# Editing a nanobody against a Methanospirillum NADH dehydrogenase subunit, one candidate at a time

The surface in question is a greasy, aromatic patch with charged residues along one side. The target is an NADH dehydrogenase subunit from Methanospirillum (possibly one domain of it), and the binder is a nanobody that covers the patch mainly with its CDR loops. All structures and outcomes here are computed, not measured: each effect is read from a modelled interface, and no experiment has confirmed any of them.

Target sequence: MRKEGQETIEVTLQTLASEVQKQKDIGSRLVQICCARIGDDFELHYSFEHVDQDQKFKFVDLKLITDAGSPINSITGIYFAAFGYENEISDLYGLKIQGNLLDFKGTFITTSIPYPFGKPTVAKKEGA

Starting binder sequence: DVQLVESGGGLVQPGGSLRLSCAYSGSGYSVFVVDWYRQAPGKERELVAGIFLFIKGDADSTNYADSVKGRFTISRDSAKNTVYLQMNSLKPEDTAVYYCNAEAMRGRRGDNYWGQGTQVTVSS

Numbering simply runs along each chain as shown, so it is not a standard antibody scheme.

On the target, the centre of the patch is Phe80, flanked by Tyr79, Ala81 and Phe83, with Leu101, Leu102, Phe104 and Phe108 nearby. Lys24, Asp25 and Arg29 supply the charge. In the starting design, binder residues Phe32 (CDR1) and Phe54 (CDR2) pack against Phe80. In CDR3, Glu103 lies along Tyr79, Phe80 and Ala81 and hydrogen-bonds to the backbone of the last two, Met105 packs on Ala81 and Phe83, and Arg108 hydrogen-bonds to the backbone of Phe108. Asp35 and Asp111 form salt bridges with Lys24 and Arg29. In the framework, Tyr37 hydrogen-bonds to the backbone of Lys24, Leu47 pairs backbone to backbone with Asp25, and Trp114 packs on Gly27.

This design is the first reference. Each candidate below is built on the reference of the moment.

## 1. Phe52Met and Leu53Arg

Both edits are in CDR2. Phe52 makes only light contact with Thr76, Gly77, Phe80 and Leu101, and Leu53 has no steady partner on the target. In silico, the double variant's predicted affinity improves over the reference, so both edits are carried forward. Met52 now packs on Gly77 and Phe80, and the neighbouring Ile55 also settles on Phe80. Arg53 still touches nothing steadily. A plausible reading is that a flexible, nonpolar Met suits this greasy spot, but the two edits were not separated.

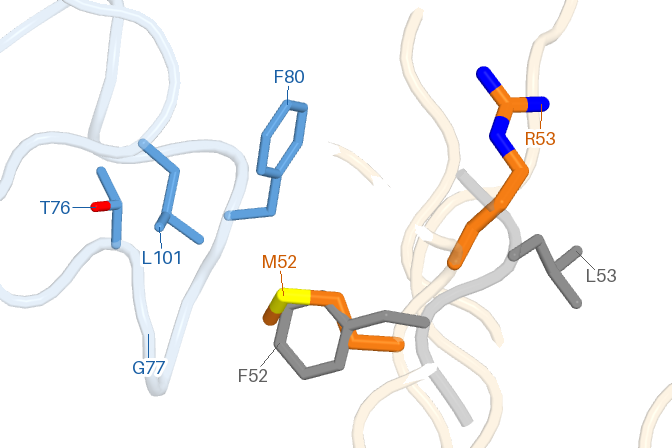
Close-up of Phe52Met and Leu53Arg near target residues Thr76, Gly77, Phe80 and Leu101, with the old side chains gray, the new ones orange and the target's residues blue. In every panel, a dashed line is a polar contact in that particular model; some don't hold up in repeat predictions, and the text doesn't count them.

## 2. Lys56Arg and Arg108Asp

Lys56, in CDR2, grazes target Leu101. Arg108, in CDR3, packs on target Phe108 and hydrogen-bonds to its backbone. Introduced together into the binder, these edits give a predicted affinity that is compromised, and the reference stays. Neither Arg56 nor Asp108 keeps a steady contact, although Ile55 picks up Leu102. The likely cost is at 108, where a short, acidic side chain replaces a long, basic one and the hydrogen bond disappears.

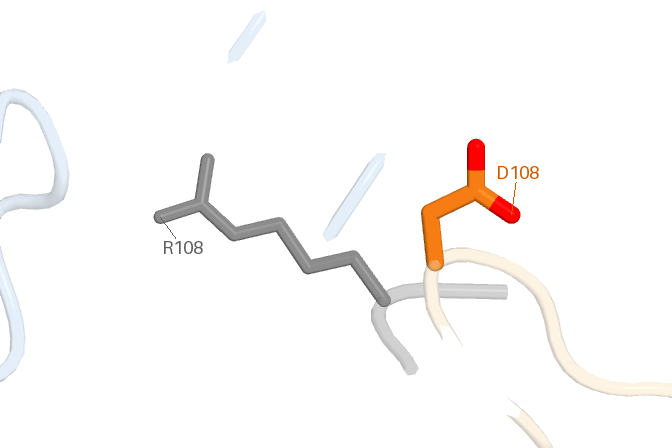
Close-up of Arg108Asp, with the old binder laid onto the new pose; no target residue is close enough to be drawn.

## 3. Phe32Leu and Asp111Gly

Phe32 packs on target Phe80, while Asp111 forms a salt bridge with target Arg29. Engineered into the reference, the pair is predicted to loosen binding to the target by a large margin, so it is dropped. Leu32 still packs on Phe80, but Gly111 has no side chain to offer Arg29. The whole pose shifts too: Phe54 moves onto Phe80 and Leu101, while Ile55 loses Phe80 and Met105 loses Ala81. The lost charge may contribute, but with two edits and a moved binder the cause can't be pinned down.

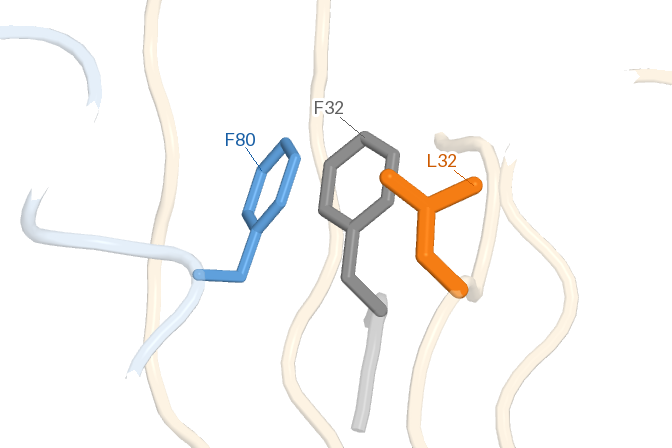
Close-up of Phe32Leu beside target residue Phe80.

## 4. Phe32Ala and Met105Gln

Phe32 is on Phe80 again, and Met105 packs on Phe80, Ala81 and Phe83. For this binder, the combination is predicted to hinder binding, and the reference is unchanged. Ala32 keeps some packing on Phe80, but Gln105 holds only Phe83. The probable reason is that a small residue and a polar one together cover less of a nonpolar surface; the share owed to each is unknown.

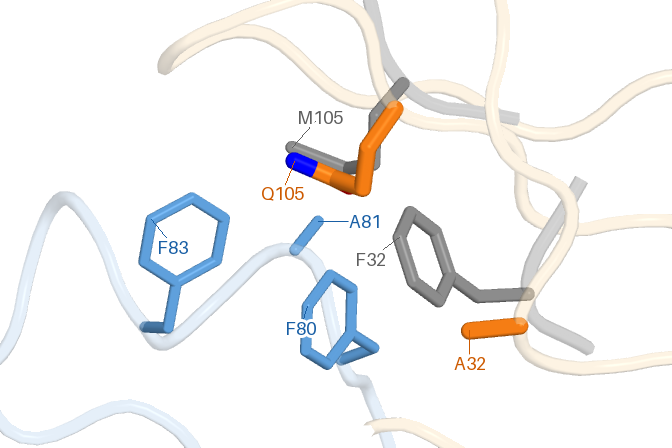
Close-up of Met105Gln and Phe32Ala near target residues Phe80, Ala81 and Phe83.

## 5. Ile55Tyr and Glu103Tyr

Ile55 packs on Phe80 and Leu101. Glu103 packs on Tyr79, Phe80 and Ala81 and hydrogen-bonds to the backbone of Phe80 and Ala81. The double variant will presumably show much weaker binding than the reference, which stays in place. The model no longer settles on a trustworthy arrangement, so there are no new contacts to interpret. One likely factor is that Tyr at 103 is bulkier and lacks Glu's negative charge, though Ile55Tyr could matter as well.

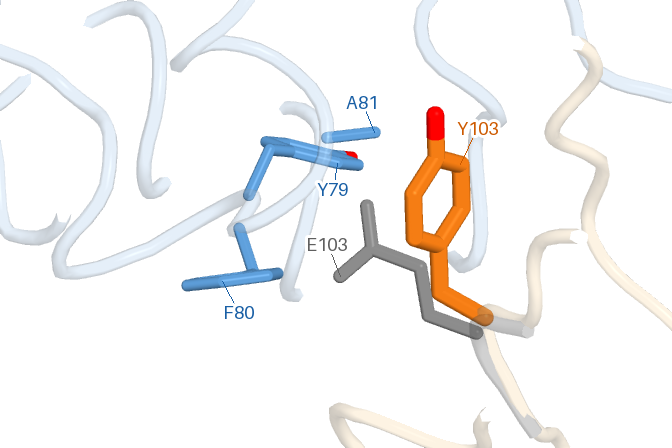
Close-up of Glu103Tyr, with the variant laid onto the earlier design's pose, near target residues Tyr79, Phe80 and Ala81.

## 6. Arg108Lys and Gly110Ser

Arg108 has its packing and backbone hydrogen bond at Phe108, and Gly110, also in CDR3, just brushes Ala81. In silico, this variant's predicted affinity declines sharply relative to the reference, so neither edit is kept. Lys108 still packs on Phe108 but loses the hydrogen bond, while Ser110 gains packing on Ala81 and Ile55 reaches Leu102. Positive charge alone does not seem to replace Arg here, yet the contacts don't fully explain so large a drop.

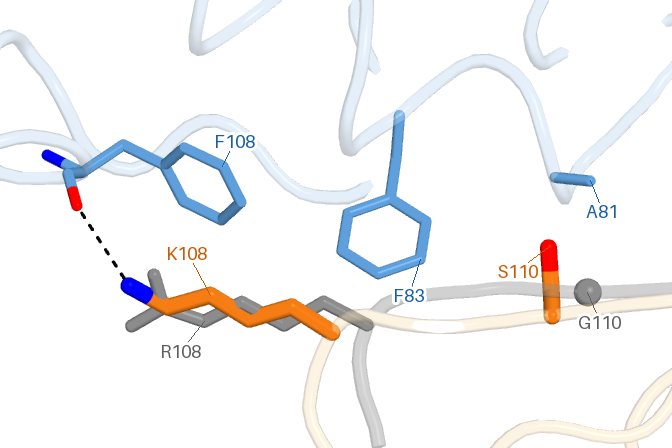
Close-up of Arg108Lys and Gly110Ser near target residues Ala81, Phe83 and Phe108.

## 7. Arg109Gln and Asn112Val

Arg109 makes slight contact with target Tyr85, and Asn112 packs on target Arg29. Introduced into the reference, the two edits give a predicted affinity that is compromised, and they are not carried forward. Gln109 only grazes Phe83, and Val112 only grazes Ala81. Around them, Asp111 gives up its salt bridge with Arg29, while Glu103 gains one with Lys24. Val is probably too short to cover the ground near Arg29, though the edit at 109 clouds the comparison.

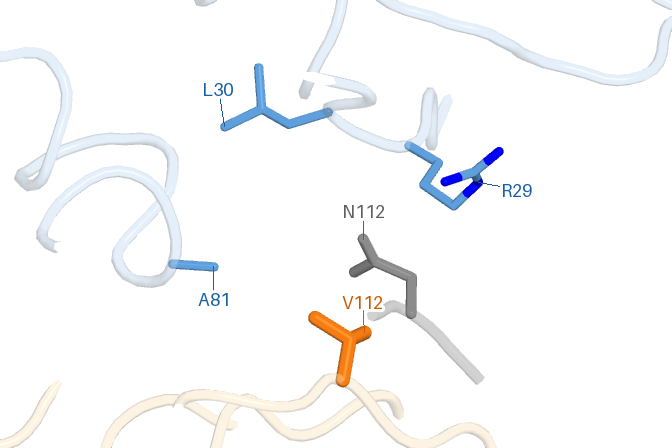
Close-up of Asn112Val near target residues Arg29, Leu30 and Ala81.

## 8. Glu103Asp

This is a single edit at the CDR3 residue that packs on Tyr79, Phe80 and Ala81 and hydrogen-bonds to the backbone of Phe80 and Ala81. Engineered into the reference, it is predicted to loosen binding to the target severely, and the reference stands. No reliable pose emerges. Since Asp keeps the negative charge but is shorter, reach is the likely problem, and here no second edit confuses the matter.

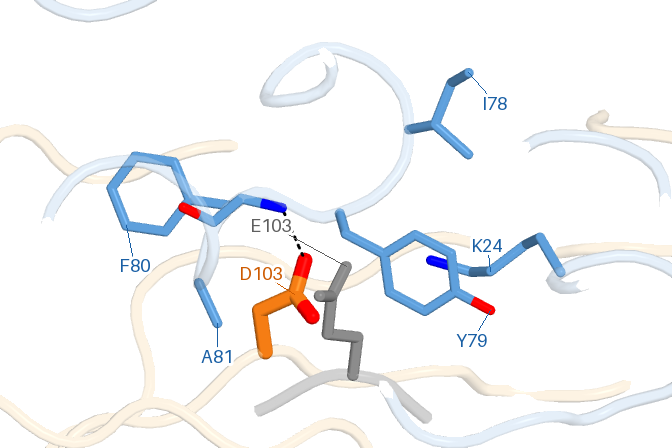
Close-up of Glu103Asp near target residues Lys24, Ile78, Tyr79, Phe80 and Ala81.

## 9. Phe32Ile

Phe32 packs on Phe80, and this time it is edited alone. For this binder, Phe32Ile is predicted to be about neutral for binding, so the reference is retained. Ile32 also packs on Phe80, which suggests that a nonpolar side chain is enough here without an aromatic ring. Asp111 loses its salt bridge with Arg29 and Met105 trades Ala81 for Leu102, while Glu103 pairs with Lys24 and Arg108 adds Phe104. The Arg29 salt bridge therefore looks replaceable.

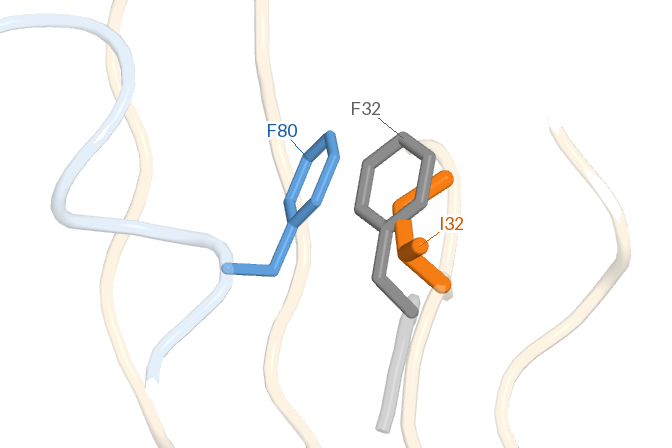
Close-up of Phe32Ile beside target residue Phe80.

## 10. Val33Pro and Asp35Asn

Both positions are in CDR1. Val33 lightly touches Lys24 and Phe80, and Asp35 forms a salt bridge with Lys24. The double variant will presumably show far weaker binding than the reference, which remains as it was. The model finds no dependable pose. Asn is neutral and can't form that salt bridge, and Pro restricts the backbone; either could be responsible.

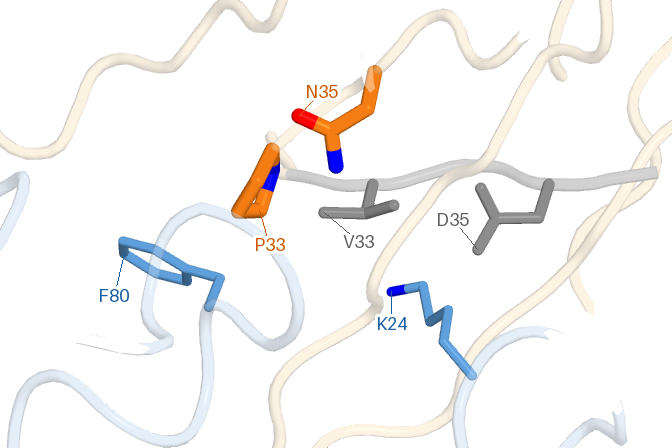
Close-up of Val33Pro and Asp35Asn near target residues Lys24 and Phe80.

## 11. Glu103Gln and Gly110Asp

Glu103 has its usual packing and backbone hydrogen bonds along Tyr79 to Ala81, and Gly110 brushes Ala81. In silico, the pair's predicted affinity falls far below that of the reference, and both edits are discarded. Again there is no pose to trust. Gln is about as long as Glu but uncharged, so the lost charge is a reasonable suspect, as is the new one at 110.

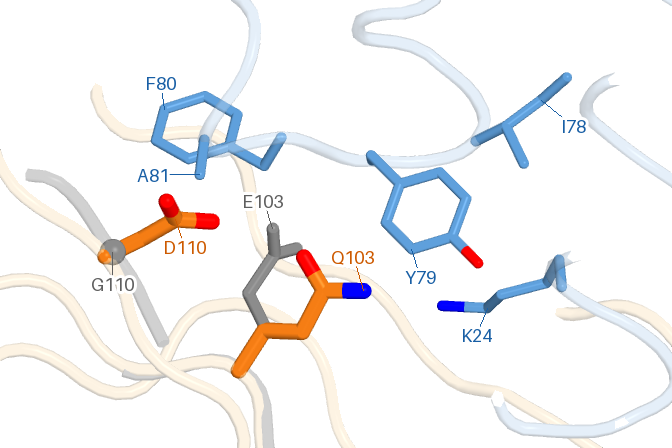
Close-up of Glu103Gln and Gly110Asp, with the variant laid onto the earlier design's pose, near target residues Lys24, Ile78, Tyr79, Phe80 and Ala81.

## 12. Phe32Ile and Gly110Ala

Phe32Ile returns, now with an edit at Gly110, which has only its faint contact with Ala81. Introduced together, the edits give a predicted affinity that is improved, and this design becomes the reference. Ile32 stays on Phe80, and Ala110 packs on both Phe80 and Ala81. The Asp111 salt bridge with Arg29 is absent again. Because Phe32Ile alone was about neutral, the gain probably depends on Ala110, whose small nonpolar methyl group suits its neighbours.

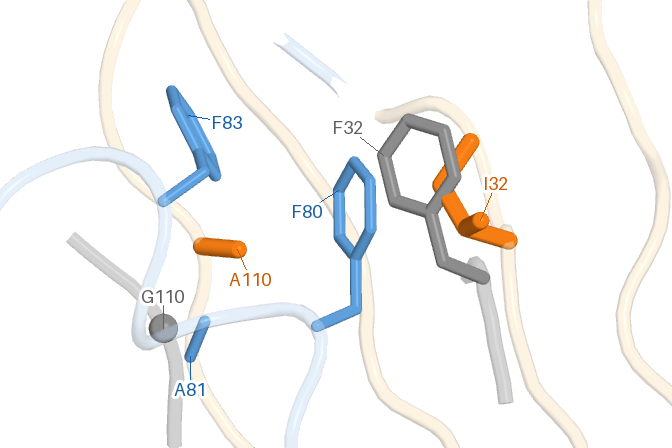
Close-up of Gly110Ala and Phe32Ile near target residues Phe80, Ala81 and Phe83.

## 13. Met105Val and Arg108Phe

In the new reference, Met105 packs on Phe80, Phe83 and Leu102, while Arg108 packs on Phe104 and Phe108 and hydrogen-bonds to the backbone of Phe108. Engineered into it, these edits are predicted to loosen binding to the target, so the reference stays. Val105 keeps only Phe80. The new binder Phe108 still packs on target Phe104 and Phe108, but the hydrogen bond is gone, and Ala110 slips off Phe80. Shorter reach at 105 and lost polarity at 108 both fit.

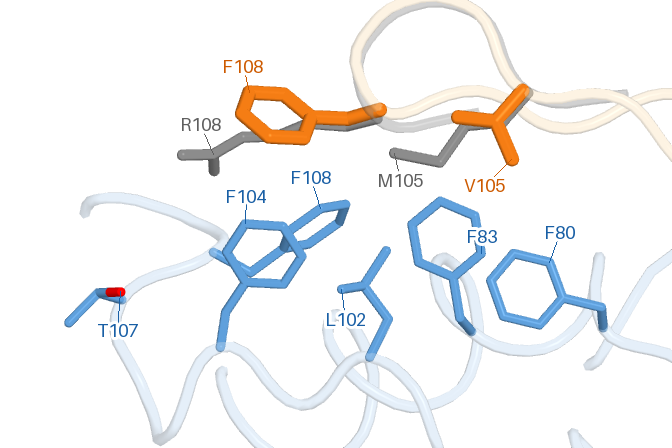
Close-up of Arg108Phe and Met105Val near target residues Phe80, Phe83, Leu102, Phe104, Thr107 and Phe108.

## 14. Glu103Ile and Met105Leu

Glu103 packs on Tyr79 and Phe80 with its backbone hydrogen bonds in place, and Met105 spans Phe80, Phe83 and Leu102. For this binder, the double edit is predicted to hinder binding badly, and nothing is carried forward. The modelled pose is unreliable. Ile can neither hydrogen-bond through its side chain nor carry charge, which is the likelier fault, though Met105Leu is not cleared.

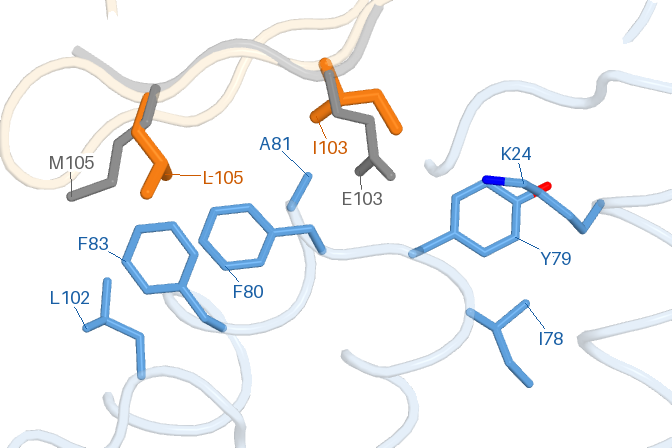
Close-up of Glu103Ile and Met105Leu, with the variant laid onto the earlier design's pose, near target residues Lys24, Ile78, Tyr79, Phe80, Ala81, Phe83 and Leu102.

## 15. Tyr29Arg

Tyr29, in CDR1, has no steady contact with the target. The Tyr29Arg variant will presumably show binding about on par with the reference, which is kept. Arg29 of the binder finds no steady partner either, so a muted effect is unsurprising.

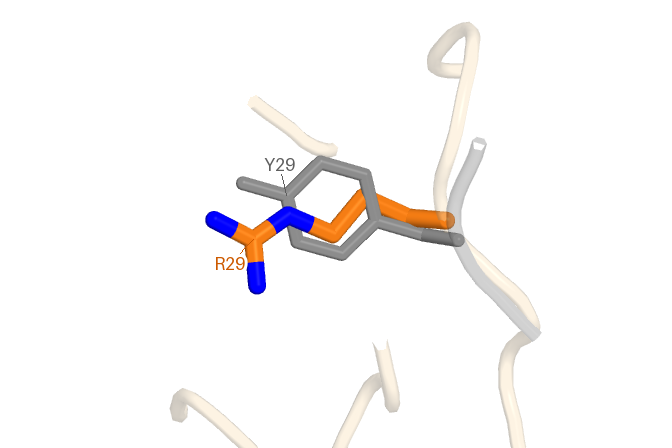
Close-up of Tyr29Arg; no target residue is close enough to be drawn.

## 16. Met105Tyr

Met105, packed on Phe80, Phe83 and Leu102, is edited alone. In silico, the variant's predicted affinity declines steeply relative to the reference, so Met105 stays. Tyr105 packs on Phe80 and Phe83 and even hydrogen-bonds to the backbone of Phe80 and Ala81, but Leu102 is lost, as is Trp114's packing on Gly27. A bulkier, more rigid side chain may fit poorly, though the contacts alone don't account for the size of the drop.

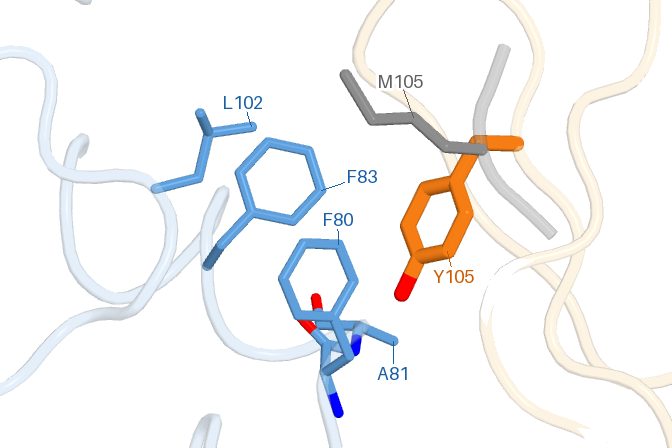
Close-up of Met105Tyr near target residues Phe80, Ala81, Phe83 and Leu102.

## 17. Asn112Phe

Asn112 has no steady contact in the current reference. Introduced into the binder, Asn112Phe gives a predicted affinity that is improved, and it is carried forward. Phe112 packs on Arg29, Leu30, Tyr79 and Ala81. A large aromatic side chain probably buries nonpolar surface that Asn left open.

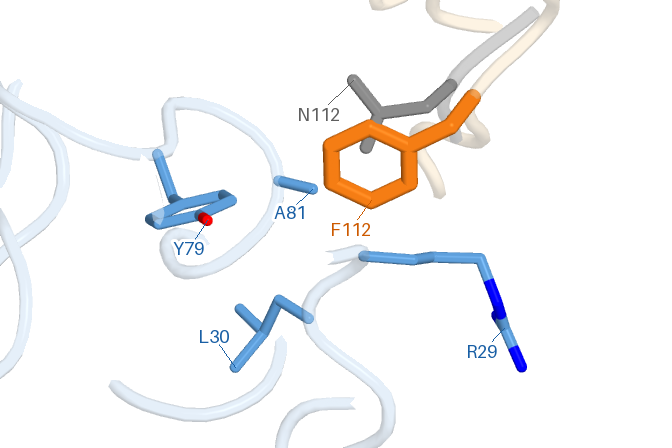
Close-up of Asn112Phe near target residues Arg29, Leu30, Tyr79 and Ala81.

## The best design and what this target wants

The overall best is this latest reference, which carries Phe32Ile, Phe52Met, Leu53Arg, Gly110Ala and Asn112Phe. Its predicted binding is far stronger than that of the starting design.

Final binder sequence: DVQLVESGGGLVQPGGSLRLSCAYSGSGYSVIVVDWYRQAPGKERELVAGIMRFIKGDADSTNYADSVKGRFTISRDSAKNTVYLQMNSLKPEDTAVYYCNAEAMRGRRADFYWGQGTQVTVSS

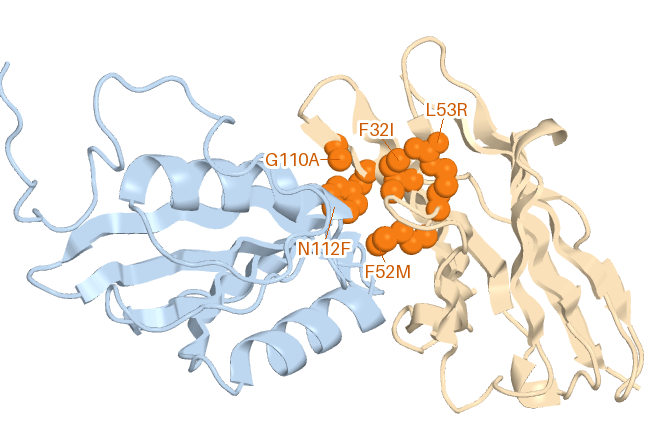
The whole final complex, with the target in pale blue, the binder in pale orange and the side chains that differ from the start as orange spheres.

The predictions favor a binder that covers Phe80 with nonpolar side chains and fixes the edges with a few well-placed polar ones. Position 103 is the most demanding: Glu is favored, and Asp alone is enough to cost a great deal. Gln, Tyr and Ile also fare badly there, though each came with another edit. Both length and charge seem to matter.

Position 105 favors Met. Tyr alone is strongly disfavored, while Gln, Val and Leu all appear in weakened pairs. Position 108 favors Arg, which combines packing with a backbone hydrogen bond; Asp, Lys and Phe all lose that bond, again always alongside a second edit. Asp35 is best left to pair with Lys24, although its one test was shared with Val33Pro.

Position 32 needs something nonpolar against Phe80, and Ile serves about as well as Phe. At 110, a small nonpolar Ala is favored, while Ser and Asp came in losing pairs. At 112, a broad aromatic is favored over Asn, and the shorter Val did not help in its pair. Met at 52 is a reasonable choice, though its benefit was never separated from Leu53Arg.

What to avoid, on these predictions, is shortening or neutralizing Glu103, putting bulk at 105, or judging an edit by contact gains alone. The salt bridge between Asp111 and Arg29 can vanish without clear harm, while a new hydrogen bond at 105 accompanies a large loss.